Fitting a nanobody to Gsl2270

This site on Gsl2270, a protein from Gloeobacter violaceus, poses a mixed chemical problem. Its strands display aromatic and aliphatic side chains, with arginines and acidic loops close by. A binder has to cover the nonpolar surface while giving the charged groups suitable partners.

The target sequence, possibly one domain of the protein, is: MEDSSVHTTEQLKKGTVYRVLPDGHGFVQDVASKYQYVFSVTALQNYRGESVGELALRKGTEVHFRAVGDRVAYLELVH

The starting nanobody (VHH) is: DVQLQASGGGSVQAGGSLRLSCVASQNLSLFGILGWYRQVPGSQRERVALIFREYAIYAGSVEGRFTISRDNAKNSIYLQMNNLKPEDSAVYYCRAESSRIYWGQGTQVTVSS

Predicted complex (target, then binder):
């Protein structure tokens, strides 16, 4: 498994938030594959300790992300 | 080190049921994600089901037919497989994740029409 370059403009997976849990975890779904991955808000770009409510994350929120195994390694919101 | 021992595979007619078991050598509370994967020769392993917290998610092809569960007292993870189809034939592997990923040896499931 290659842990390549978080420093380049690489192709991230396109997804949507599928489920958000009160503890800052949840699931995102890859639009293309329909595969679901476990995320933590700590994987968000520029995360500063916000709660789920402060981040306004909800089912359907569009995201771009990178996954390793079953987990999201990097997450960013799409506006 | 963590060992996972999968069992319960076998041969069954289409429409039948099997229950797979996976016993861990460590307390299940040490793992954030527990799951079952399957593989046919020549293909990549595909996720069948996983548990994160109290939530389970399933591959679309098995949803409604398979149920993943855990018994912390027995350090065991289960996959109840109902209404089996020939396309469910594969080697099934249990998987546990903490700081590392651990795989069990496979157990063969063969479903004949």
């Amino acid at each position: 498994m290659e842990d390549s370059s978080v420093h380049t403009t690489e192709q991230l997976k396109k997804g949507t938030v599928y489920r958000v849990l009160p503890d800052g975890h949840g699931f995102v779904q890859d639009v293309a594959s329909k595969y679901q991955y476990v995320f933590s808000v700590t994987a968000l770009q520029n995360y500063r300790g916000e709660s789920v409510g402060e981040l306004a994350l909800r089912k359907g929120t569009e995201v771009h992300f990178r996954a390793v195994g079953d987990r999201v390694a990097y997450l960013e919101l799409v506006h | 080190d963590v060992q996972l021992q999968a069992s319960g595979g076998g041969s069954v007619q289409a429409g039948g049921s099997l229950r797979l078991s996976c016993v861990a050598s460590q307390n299940l509370s040490l793992f954030g994600i527990l799951g079952w994967y399957r593989q046919v020769p020549g293909s990549q392993r595909e996720r069948v089901a996983l548990i994160f917290r109290e939530y389970a998610i399933y591959a679309g092809s098995v949803e409604g037919r398979f149920t993943i569960s855990r018994d912390n007292a027995k350090n065991s993870i289960y996959l109840q497989m109902n209404n089996l189809k020939p396309e469910d034939s594969a080697v099934y592997y249990c998987r546990a994740e903490s700081s590392r990923i651990y795989w069990g040896q496979g157990t063969q499931v063969t479903v004949s029409s």

Residues are numbered sequentially along each chain, without an antibody scheme. At the start, the binder's CDR2 lies across target L21, H25, F27 and V38, while binder Y37, R47 and R95 converge on target D70. Each candidate is compared with the parent sequence, the best design so far. All structures and binding effects here are computed, not measured, and may be mistaken.

1. With F52N in CDR2, predicted binding is far weaker. The parent's phenylalanine rests against target H25, F27 and V38, whereas this candidate cannot be placed reliably on the target. A small polar amide probably cannot replace the ring's nonpolar surface, and F52 stays.

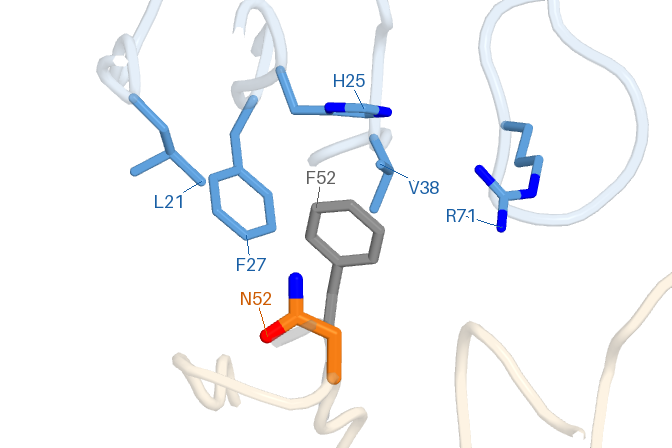
F52N overlaid on the parent's pose near target H25, F27 and V38, with the old side chain gray, the new one orange and target residues blue. In every panel, a dashed line is a polar contact in that particular model; a bond that most other predictions lack is treated as absent in the text.

2. The CDR3 swap I101Y sends computed binding up. Isoleucine has no lasting target contact, but tyrosine reaches the backbone of target D70 and forms a hydrogen bond. Binder E97 also no longer sits close to the like charge of D70, and binder F52 gains contact with target L21, so the benefit may be partly indirect. This becomes the parent sequence.

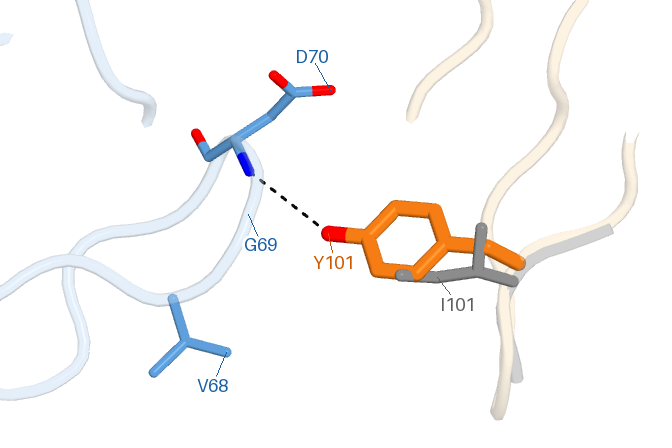
I101Y beside target V68, G69 and D70.

3. I57Q, in CDR2, leaves predicted binding about the same. Glutamine keeps isoleucine's contacts with target F27 and Q36 and adds a hydrogen bond to Q36, while binder R53 loses one to target H25. The gain and loss may cancel, and the swap is not kept.

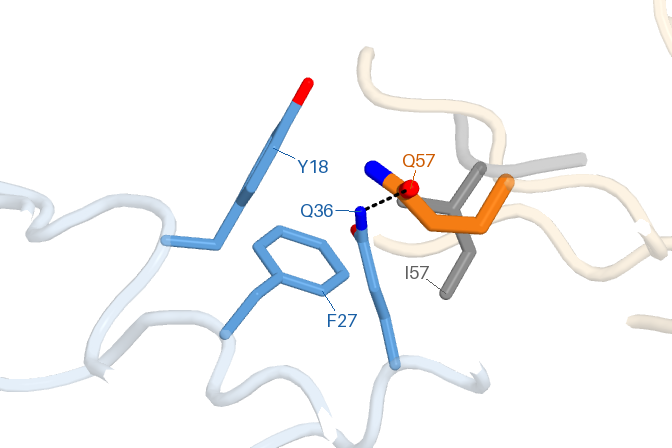
I57Q with target Y18, F27 and Q36.

4. A candidate combining I33L in CDR1, Y55M in CDR2 and Y101L in CDR3 is predicted to bind more weakly. Binder L33 keeps target V38 but loses R71, and binder L101 gives up the bond to target D70. Methionine retains the contacts with target R19, L21 and F27 and adds G26. The lost contacts are plausible causes, but no swap is isolated, and all are dropped.

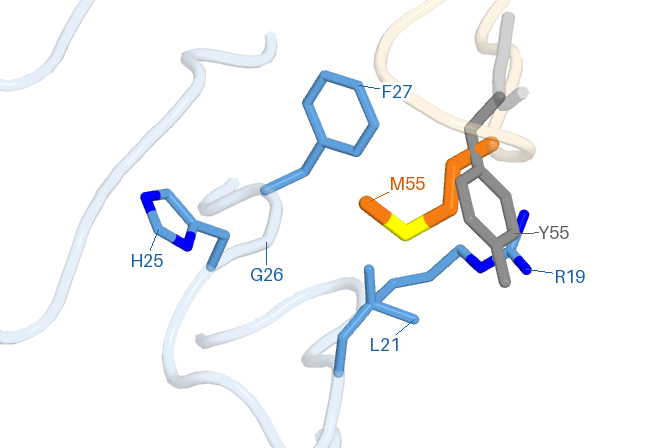
Y55M among target R19, L21, G26 and F27.

5. Computed binding goes down with I57E. Like glutamine, glutamate touches target F27 and Q36 and hydrogen-bonds to Q36, so these contacts do not explain the decline. One possibility is the cost of partly burying a charge without a countercharge. The parent keeps I57.

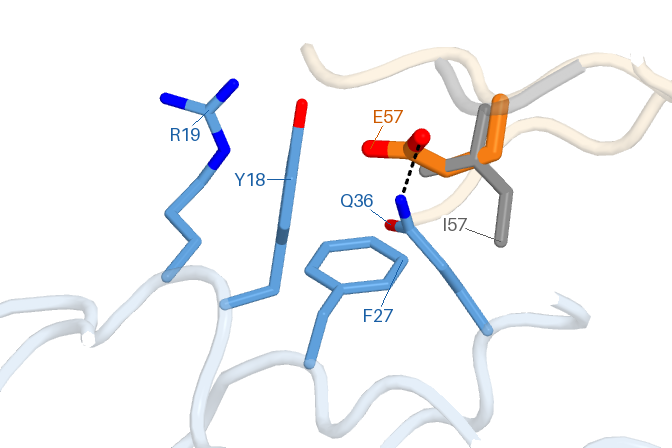
I57E near target Y18, R19, F27 and Q36.

6. Y101A is predicted to be damaging. Alanine loses the hydrogen bond to the backbone of target D70 and makes no stable contact in its place. This single swap suggests that tyrosine's reach into that loop matters, and Y101 remains.

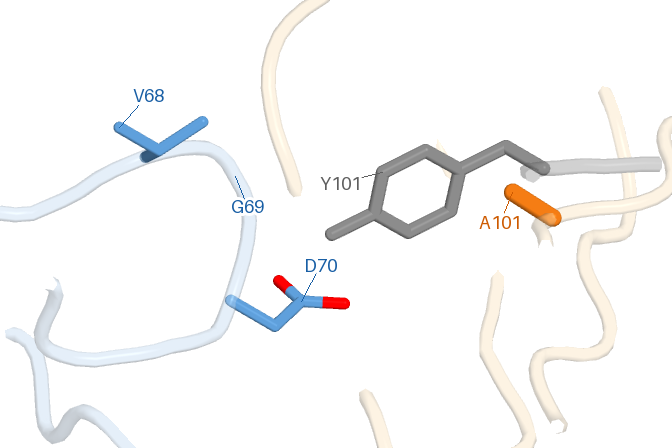
Y101A beside target V68, G69 and D70.

7. With F52W and I57V in CDR2 and E97Q in CDR3, the nanobody is predicted to bind far more tightly. Tryptophan covers target L21, H25, F27 and V38 as before and extends to G26, while valine still meets target F27 and Q36. Glutamine trades a salt bridge with target R71 for hydrogen bonds to the backbone of V68 and D70 and contact with G69. Unlike glutamate, its amide can donate hydrogen bonds to backbone carbonyls. Binder R95 and Y101 also settle against target G69, although binder R53 loses its bond to target H25. Both the broader ring and the closer loop fit may contribute, and all three swaps enter the parent sequence.

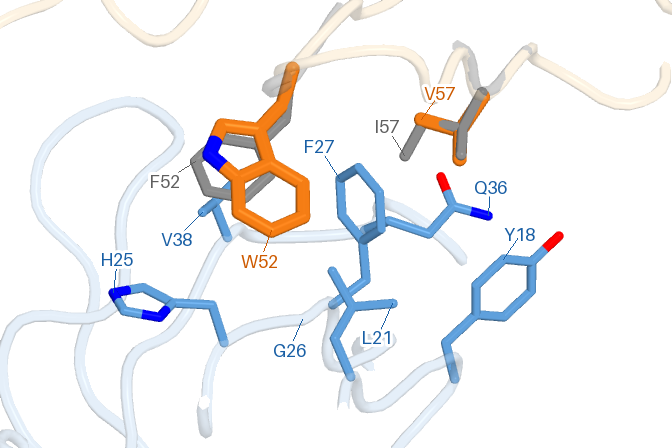
F52W and I57V near target L21, H25, F27, Q36 and V38, with the old binder overlaid on the new pose.

8. Predicted binding is stronger after G32D in CDR1. Glycine makes no consistent target contact, whereas aspartate forms a salt bridge with target R71. It plausibly supplies the partner that this arginine lost when binder E97 became glutamine. The swap is carried forward.

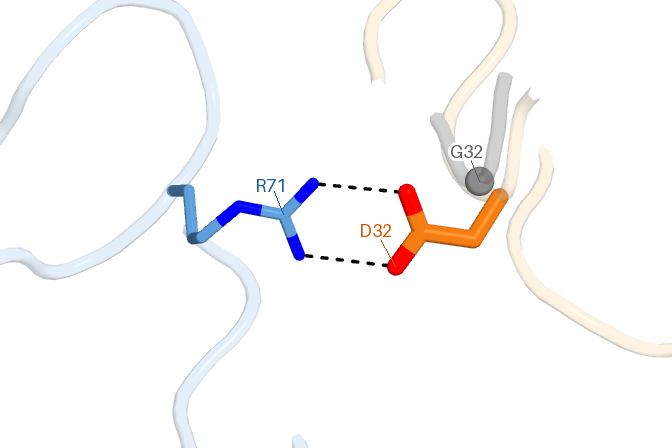
G32D with target R71.

9. Together, I33V and L34M in CDR1 and S98A in CDR3 are predicted to be tolerated, with little net change. Binder V33 loses target R71 and binder A98 only grazes it, though binder Q97 now touches it. Binder position 34 stays out of the interface, and binder Y55 slips off target F27. These shifts appear minor or offsetting, and the parent stands.

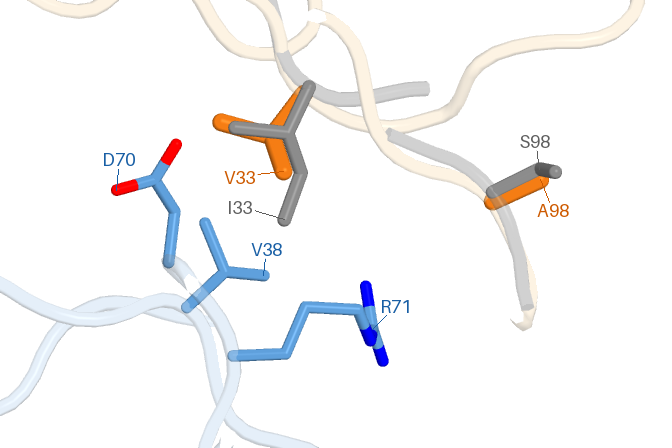
I33V and S98A near target V38, D70 and R71.

10. S98A alone leaves computed binding essentially level. The hydrogen bond to target R71 comes from the binder's backbone and survives the swap, which suggests that the serine hydroxyl is dispensable. The parent retains S98.

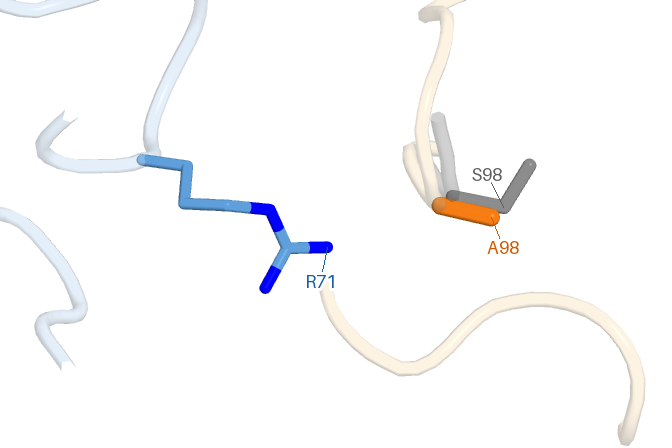
S98A with target R71.

11. V57I, Q97E and Y101I restore three starting residues, and computed binding goes down sharply. Glutamate regains the salt bridge with target R71, but loses the backbone hydrogen bonds and sits near the negative charge of target D70. Binder Y101, which in this parent leans against target V68 and G69, gives way to an isoleucine without lasting contact. Binder position 57 keeps its partners, so the CDR3 swaps are the likelier causes, though neither is isolated. None is kept.

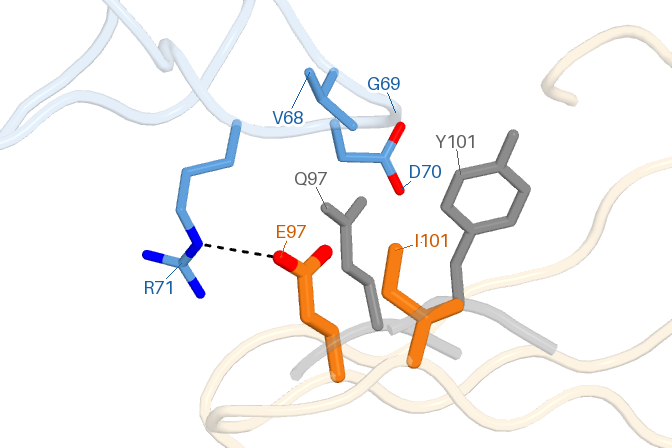
Q97E and Y101I beside target V68, G69, D70 and R71.

12. The Y55D candidate is predicted to bind more weakly. Aspartate gains a salt bridge with target R19 and still touches F27, but loses L21, while binder W52 loses target G26. The new charge pair apparently does not repay the loss of the ring's coverage, so Y55 stays.

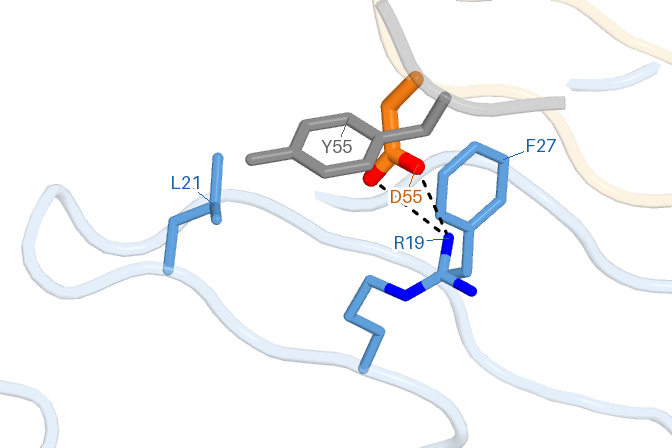
Y55D with target R19, L21 and F27.

13. Combining L50V and Y58K in CDR2 with Y101L is predicted to be very damaging. The shorter valine hardly reaches target D70, and binder L101 keeps target G69 but loses V68. Binder R47 also loses a backbone hydrogen bond to target Y35. Neither residue at binder position 58 holds a target contact, though an indirect effect is possible. Looser packing around the loop may be responsible, and the set is discarded.

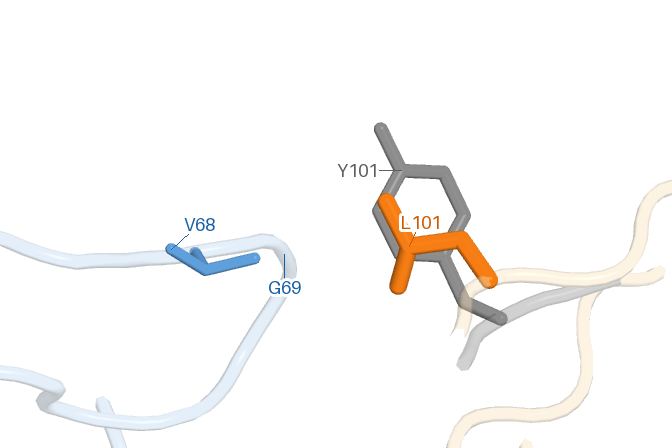
Y101L beside target V68 and G69.

14. Y55W makes little difference to predicted binding. Tryptophan keeps target R19 and L21 but loses F27. Another aromatic ring seems able to do tyrosine's job here without improving on it, and the parent is unchanged.

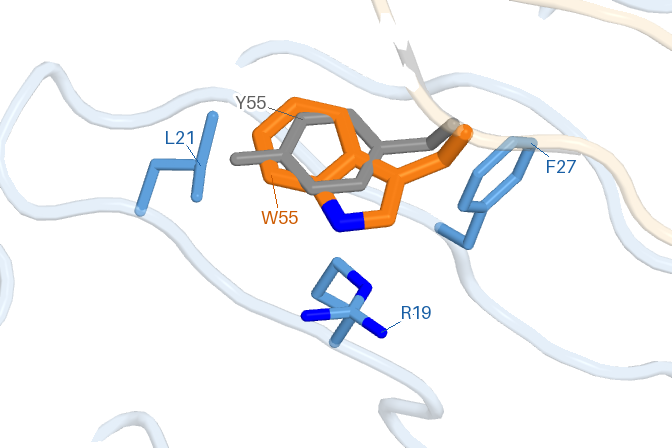
Y55W with target R19, L21 and F27.

15. With L50M, Y55R and Y101K, predicted binding is much weaker. The parent's residues touch target D70, the R19, L21 and F27 patch, and V68 and G69, respectively. This candidate has no dependable bound arrangement, so its contacts cannot be read. Repulsion between the new arginine and target R19 is only one possible cause, and the swaps are dropped.

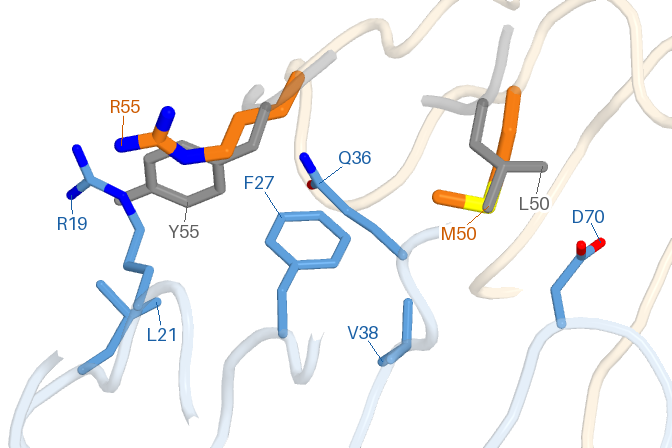
Y55R and L50M near target R19, L21, F27 and D70.

16. Computed binding goes down steeply with L50F, V57I and Q97T. Phenylalanine contacts target F27 and V38 instead of D70, while binder I33 loses V38, possibly through crowding. The shorter threonine loses glutamine's hold on target V68, G69 and D70, whereas isoleucine keeps valine's partners. Either the added bulk or the lost hydrogen bonds could explain the result, and the parent stands.

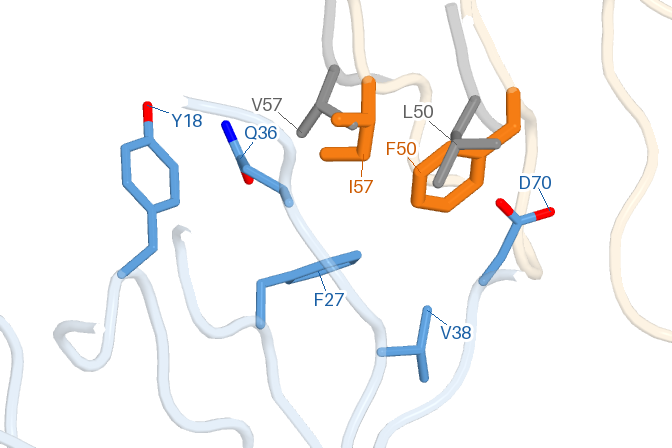
L50F and V57I among target F27, Q36, V38 and D70.

The best design is candidate 8, which carries G32D, F52W, I57V, E97Q and I101Y. It is predicted to bind far more tightly than the starting nanobody, and its interface is modelled with confidence.

Its sequence is: DVQLQASGGGSVQAGGSLRLSCVASQNLSLFDILGWYRQVPGSQRERVALIWREYAVYAGSVEGRFTISRDNAKNSIYLQMNNLKPEDSAVYYCRAQSSRYYWGQGTQVTVSS

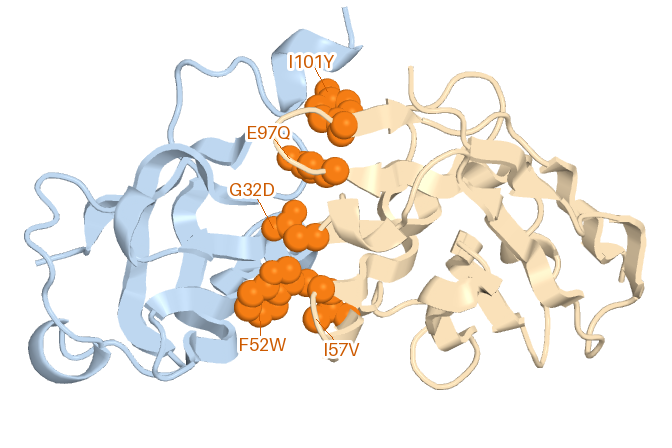
The final complex, with the target pale blue, the binder pale orange and the side chains that differ from the start as orange spheres.

On the target's strands, the predictions favor aromatic cover: a large ring at binder position 52 over target H25, F27 and V38, and tyrosine or tryptophan at 55 beside target R19 and L21. An uncharged side chain suits binder position 57.

Around target V68 to R71, they favor glutamine at binder position 97 to bond with the backbone, tyrosine at 101 to reach the loop, and aspartate at 32 to pair with target R71. The support for W52 and Q97 comes from combined swaps. Binder Y37, R47 and R95 surround target D70 but are never varied, and L50 is replaced only in combinations, all predicted to be damaging.

The predictions disfavor small polar replacements for the rings at binder positions 52 and 55, aliphatic residues at 101, and glutamate at 57 or, probably, 97. A new salt bridge looks useful where it leaves the existing packing and hydrogen bonds intact.